The target is a TonB C-terminal domain-containing protein from Xanthomonas.

Target sequence: MQHMQGWMKAVLCAAACMTQAAVAEVSRPSAFMTQVRVEVGPDGSIVSAQADQGLHEKVRESIERRVSAWTFAPPTEQGRPVSAVTYVQVAACLVSKQDAVSLAIANAGNGPYRPPRVEFQPRSAPPPGLLSATALQLTIDYNVLANGRATFEQVHINSPTDARGARWLEGMAAQWVKAQRFKPEQLNNVPVSTRMQTNITLSGGPTTPRDLDNQRSLELPRQALSRECLQALGDTADQTVVVDSPVKLLSRGES

Starting minibinder sequence: MRHTLTQTGPNLYSIVFESDDALDEAEVRREAERVLRERFPDDDFDLLFLSDGPGHVYVLATRR

Here is the predicted structure of the unmutated complex.
Amino acid sequence: MQHMQGWMKAVLCAAACMTQAAVAEVSRPSAFMTQVRVEVGPDGSIVSAQADQGLHEKVRESIERRVSAWTFAPPTEQGRPVSAVTYVQVAACLVSKQDAVSLAIANAGNGPYRPPRVEFQPRSAPPPGLLSATALQLTIDYNVLANGRATFEQVHINSPTDARGARWLEGMAAQWVKAQRFKPEQLNNVPVSTRMQTNITLSGGPTTPRDLDNQRSLELPRQALSRECLQALGDTADQTVVVDSPVKLLSRGES
Amino acid sequence: MRHTLTQTGPNLYSIVFESDDALDEAEVRREAERVLRERFPDDDFDLLFLSDGPGHVYVLATRR
């Protein structure tokens, strides 16, 4: 029965392939934001790129290597080339394929370092009706000072809101800015100020069991999840935008 | 997912959720409900969610 031996070898190959296929499941993309400290030379090239030490070593090294190929406009101070320090916001997406992990990254701007966690606790309750509204869109303009503190400039409320709600939102936005602690950008080893704009979505709604049974849902910003992964290759949109920085990234990131 | 619950006023509580990954809306809502129900089983709260990053969500809970 020699054809049975050949067929059994083919079956074993197929079983091995099916086992590999069964193990190589399609993973959901893992999307995250991270900040990379970048030292920029007077010619606009990157001298050093240092990603978050909390990242897995292979991910961190990959991000650092790829960011190191980016370029900046030569930093200047009063027309003279100088060195600079900035922090590049990187949107990253990890995708598992069969037997490899693929990392997609995109430039999401550069500016002062923003710590990932800041204690922020409003001390007054929102006015009635604000919590029953659908999602509210805010844009907060502020200035990061050379000492890393921030000053509130204004809030743009991009959703319909009455005067009482608008006053509460402005107070909340000012408190949010005041709570932030940044590491400033530098020119020629001297900290400098940077103008910033942060987009925030507020979602409200009741959380009682009765309200959940009515299936009202509170929508968190989908753009934080979907845009970071689905658009990492072509989308530079970001929750935080540096409006005016003396350190200007020229590269768009990966292709 | 990690959380910190703090009272910031007589009927106002702040819950900060954070994760190494982006946080899903439905998951954060379920966790906020669980935290409040465990601590205050007889109370109802209005929630306001503020996200200033994919892995960081503030929840403002106002007792009715």

Every structure here is computed rather than measured, as is every verdict on whether a change strengthens, weakens or preserves binding.

## L12V/A22P

How does L12V/A22P change the minibinder's hold on the target? It erodes predicted binding. The mutant shortens a side chain in strand 2 and puts a rigid proline in a loop. Neither it nor the starting design settles reliably on the target, so contacts cannot explain the loss. The starting design remains the current lead.

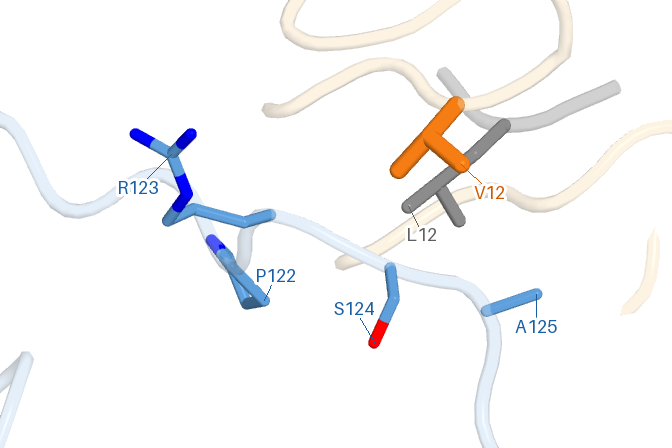
L12V near target residues P122 to A125, with the old side chain gray, the new one orange and the target's residues blue. Here and below, any dashes link polar atoms that lie close in one sampled model; only those that persist from model to model count as bonds in the text.

## L12G

What is the consequence of L12G for binding? Predicted binding is reduced. Glycine removes the side chain and generally destabilizes strands, which may matter here, but the mutant's placement is too uncertain to tell. Leucine stays.

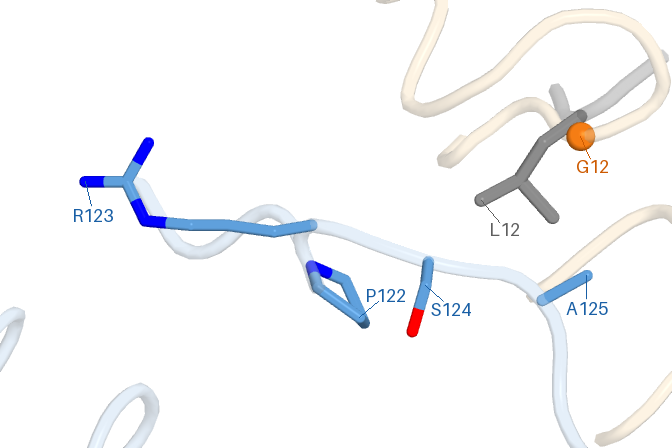
L12G near target residues P122 to A125.

## Y58F

If we make Y58F, do we lose affinity? Yes, predicted affinity falls. This strand 4 substitution keeps the aromatic ring and removes only its hydroxyl. With no dependable model of either complex, we cannot say what the hydroxyl does. We keep tyrosine.

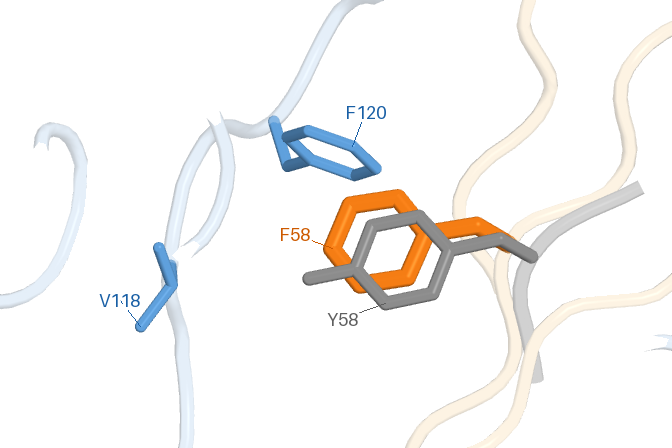
Y58F near target residues V118 and F120.

## L12A/Y58Q

Does L12A/Y58Q render the binder less effective? Yes, it is predicted to be less effective. Strands 2 and 4 each give up a bulky side chain, but the binding mode remains unresolved and neither substitution is tested alone. Both are dropped.

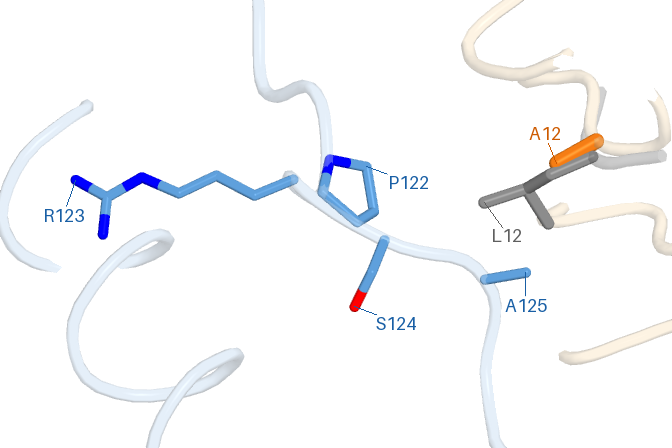
L12A near target residues P122 to A125.

## V28S/H56M

What impact does V28S/H56M have on binding strength? Computed binding strength decreases. The binder's helix trades a hydrophobic side chain for a small polar one, while strand 4 trades a polar ring for a flexible, nonpolar chain. Again there are no trustworthy contacts to interpret, and the current lead stands.

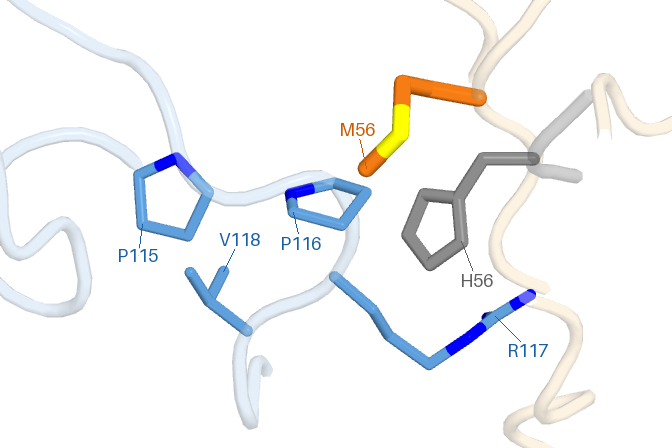
H56M near target residues P115 to V118.

## A22G/L48K

How does A22G/L48K alter binding? It is expected to weaken it. Glycine loosens a loop, and lysine puts a charge in place of a hydrophobic side chain in strand 3. The mutant finds no definite position on the target, so the cause stays open. Neither substitution is kept.

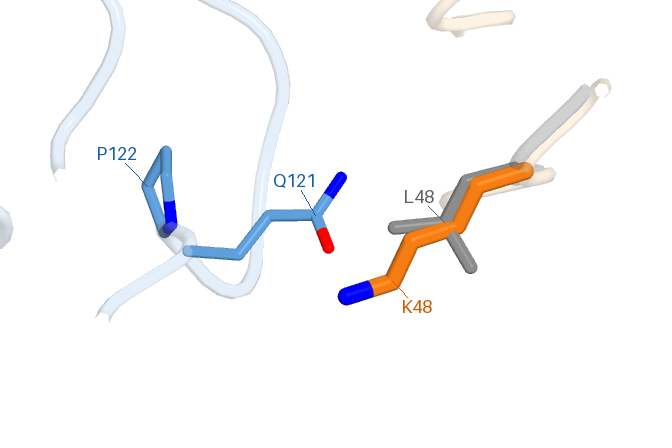
L48K near target residues Q121 and P122, with the old binder laid onto the new pose.

## P54S

What does P54S mean for binding? Predicted binding is enhanced, and we now have a credible complex to inspect. The new serine, in the loop between strands 3 and 4, only grazes target residues R114 and P116, so direct contact hardly accounts for the gain. Proline restricts the backbone, and replacing it may let this loop adopt a shape that suits the target. This mutant becomes the current lead.

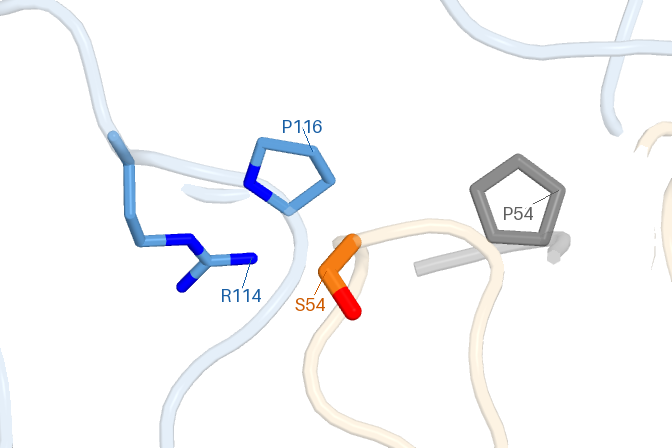
P54S near target residues R114 and P116, with the old binder laid onto the new pose.

## D52P/R64H

Do we lose affinity by making D52P/R64H? Yes, predicted affinity falls sharply, and the complex is no longer well defined. In the current lead, the binder's loop residue D52 forms a salt bridge and a backbone hydrogen bond with target R114, hydrogen-bonds to W176, and rests against W176 and I200. Proline has neither the charge nor the side-chain hydrogen bonding of aspartate.

The binder's terminal R64 only skims target P206 and T207. Losing D52 is therefore the likelier cause, although the pair does not prove it. Both are discarded.

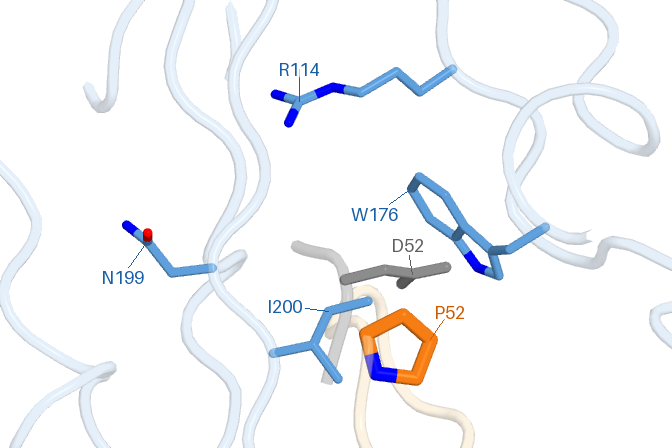
D52P with target residues R114, W176, N199 and I200.

## D46E/L50H

Is the binder less effective with D46E/L50H? Yes, it is predicted to be far less effective, and loses its settled position on the target. Both substitutions lie in strand 3. The binder's D46 has only marginal contact with target T207, and glutamate preserves its charge. Its L50, however, nestles among target F120, M172, I200 and L202. A polar histidine probably suits that hydrophobic patch poorly, though its effect is not isolated. The current lead is unchanged.

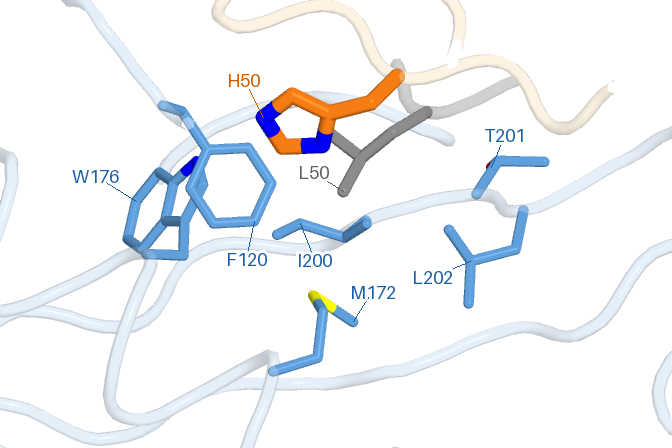
L50H with target residues F120, M172, W176 and I200 to L202, the mutant laid onto the earlier design's pose.

## L47A

How does L47A affect binding strength? Predicted strength is essentially unaffected. In strand 3, the leucine only brushes target S203 to G205 and T207. Alanine makes a backbone-to-backbone hydrogen bond with target G205, while binder E33 and D46 gain contact with target T207 and L131, respectively. The large side chain seems dispensable, but the new contacts bring no clear advantage, so the substitution is not carried forward.

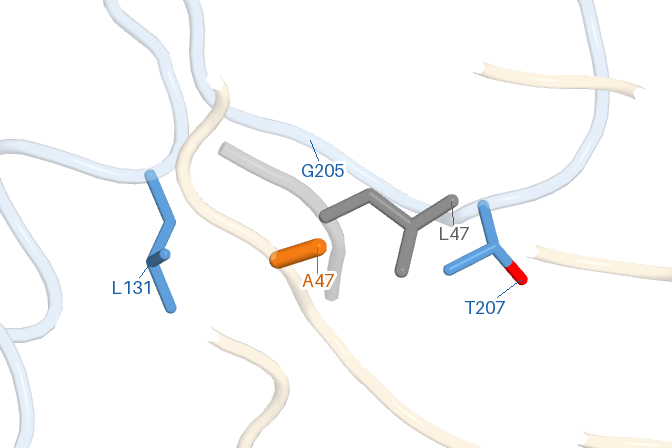
L47A with target residues L131, G205 and T207.

## R64F

What does R64F do to binding? It erodes predicted binding. Arginine at the binder's C-terminus lightly touches target P206 and T207, whereas phenylalanine finds no lasting partner. Binder E33 gains contact with target T207, but binder T8 loses its hydrogen bond to the backbone of target P122. A flexible, polar residue may suit this end better, though such faint local contacts explain little. Arginine stays.

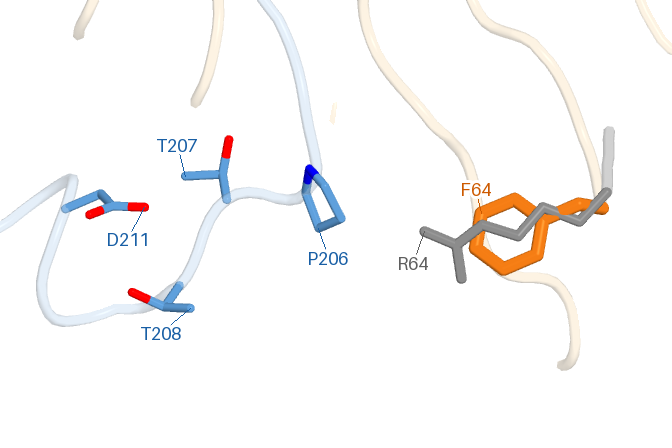
R64F near target residues P206 to T208 and D211.

## D44S/H56I

What follows for binding from D44S/H56I? Predicted binding is reduced. Binder loop position 44 makes no consistent contact with either side chain. In strand 4, H56 hydrogen-bonds to the backbone of target P116; isoleucine lies against P116 and R117 but cannot supply that bond.

The binder also shifts, and its D46 replaces its L48 against target L131. The lost hydrogen bond is a plausible cause, but we cannot separate it from the shift or from D44S. We keep neither substitution.

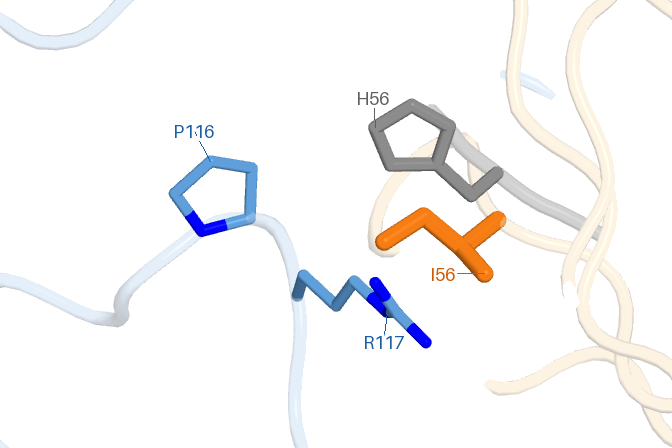
H56I with target residues P116 and R117.

## S54H

If we make S54H, does affinity suffer? Yes, modelled affinity falls. Serine sits at the fringe of target R114 and P116, while the larger histidine presses against R114 and the binder moves. Closer contact need not help: since serine outperforms both proline and histidine, this loop position seems to prefer a small, accommodating residue. S54 stays.

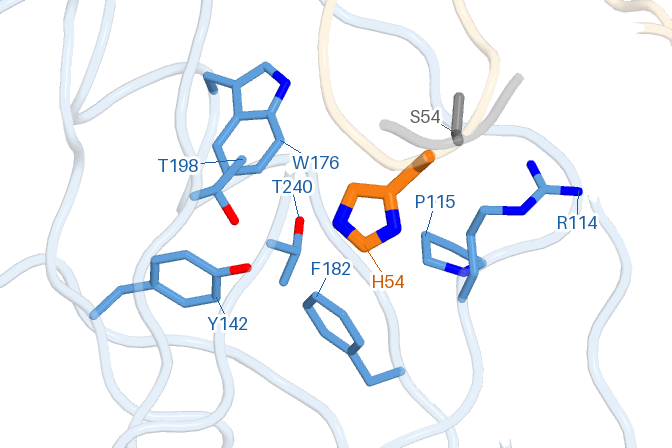
S54H with target residues including R114, P115 and W176.

## H56Q/T62V

Does H56Q/T62V make the binder less effective? No, it is predicted to be more effective. Both positions lie in strand 4. Glutamine exchanges histidine's hydrogen bond to the backbone of target P116 for one to the backbone of V118, and leans on R117. Unlike methionine or isoleucine, it still offers a hydrogen-bond donor. Valine replaces threonine's hydroxyl with a methyl group, turning slight contact with target A125 and P126 into nonpolar packing against both and L131.

Elsewhere, binder T6 gains a hydrogen bond to target Q121, binder T8 loses its bond to target P122, and binder D46 takes over from L48 against target L131. Either substitution could drive the gain, and both enter the current lead.

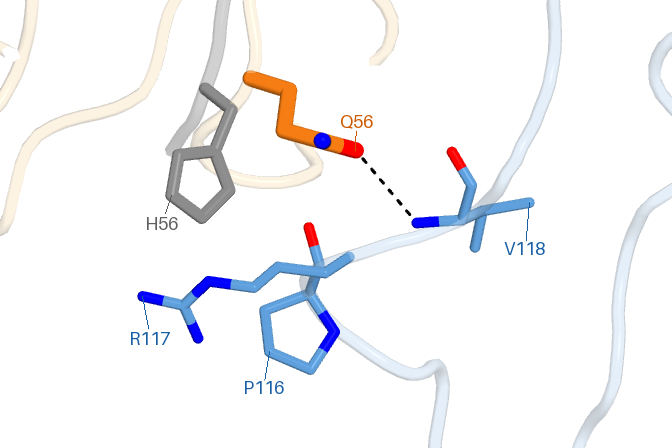
H56Q with target residues P116, R117 and V118.

## L12Y/E18D

What is the impact of L12Y/E18D on binding strength? Computed strength increases. In strand 2, leucine lies against target S124 and A125. Tyrosine keeps those contacts, reaches P126 and hydrogen-bonds to the backbone of P122. A preference for a large side chain would also fit the earlier losses with valine, glycine and alanine.

Farther along the strand, aspartate retains glutamate's packing and salt bridge with target R117. Binder D20 now pairs with that arginine too, and binder R2 no longer brings a like charge close to it, although binder V62 loses contact with target A125. We carry both substitutions forward without knowing their separate shares.

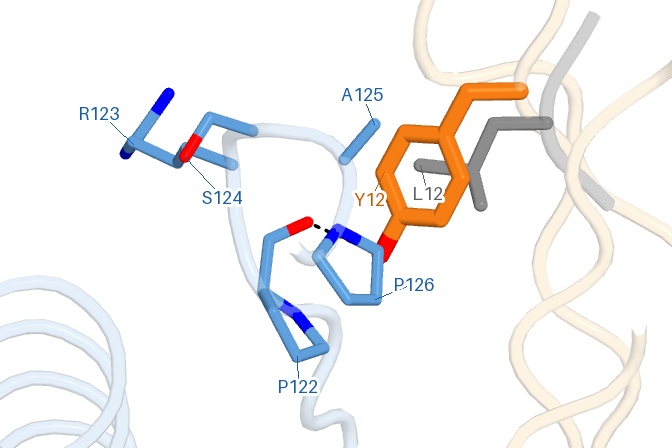
L12Y with target residues P122 to P126.

## T6R/G55Q

How does T6R/G55Q change binding? It boosts predicted binding. In strand 1, arginine preserves threonine's hydrogen bond and packing with target Q121, and its long, positive side chain adds a salt bridge to E119. In the loop before strand 4, glycine scarcely meets target P116. Glutamine rests against it, makes a backbone-to-backbone hydrogen bond with it and also hydrogen-bonds to R117. Binder S14 gains a hydrogen bond to target Q121 as well. Both substitutions add plausible interactions, so neither takes sole credit, and both are kept.

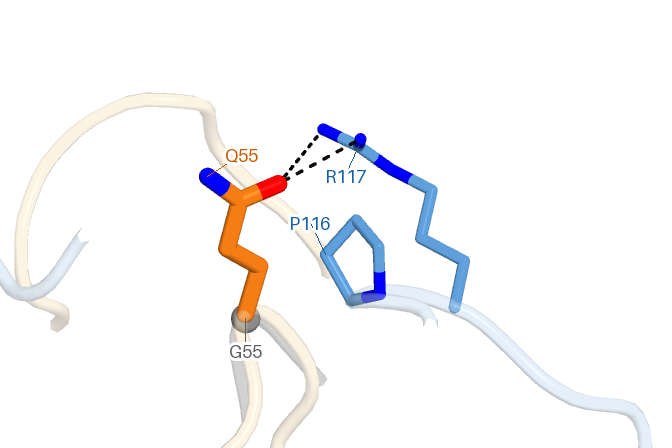
G55Q with target residues P116 and R117.

## What the predictions favor

The best design overall is T6R/L12Y/E18D/P54S/G55Q/H56Q/T62V, which has a confidently modelled interface and is predicted to bind far better than the starting design.

Final sequence: MRHTLRQTGPNYYSIVFDSDDALDEAEVRREAERVLRERFPDDDFDLLFLSDGSQQVYVLAVRR

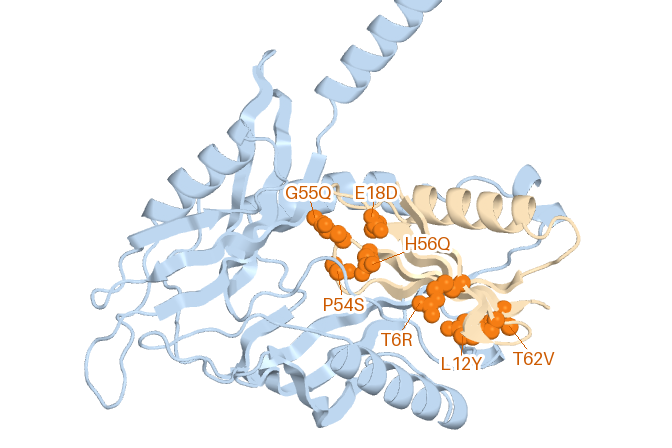
The whole final complex, with the target pale blue, the binder pale orange and side chains that differ from the start as orange spheres.

The predictions favor a binder whose strand 3 pairs with a target strand, through backbone hydrogen bonds from binder F49 and S51 to target S203 and T201. Around this pairing they favor hydrophobic side chains: binder L50 in the patch formed by target F120, M172, I200 and L202, Y58 on target F120, and L48, L60 and V62 around target P126.

The polar surface calls for matching charges: binder D52 facing target R114, D18 and D20 facing target R117, and R6 facing target E119. Binder Y12, Q55 and Q56 hydrogen-bond to the target's backbone between P116 and P122. Much of this support comes from paired substitutions or modelled contacts alone, whereas the benefit of a small serine at binder position 54 is tested on its own.

The predictions argue against proline or histidine at binder position 54, a smaller residue at 12 and phenylalanine at 58 or 64. Paired mutants also caution against a nonpolar residue at 56 and, above all, against losing the aspartate at 52 or making position 50 polar. Positive charge beside target R117 is probably best avoided too, although binder R2 sits close to it again in the final model.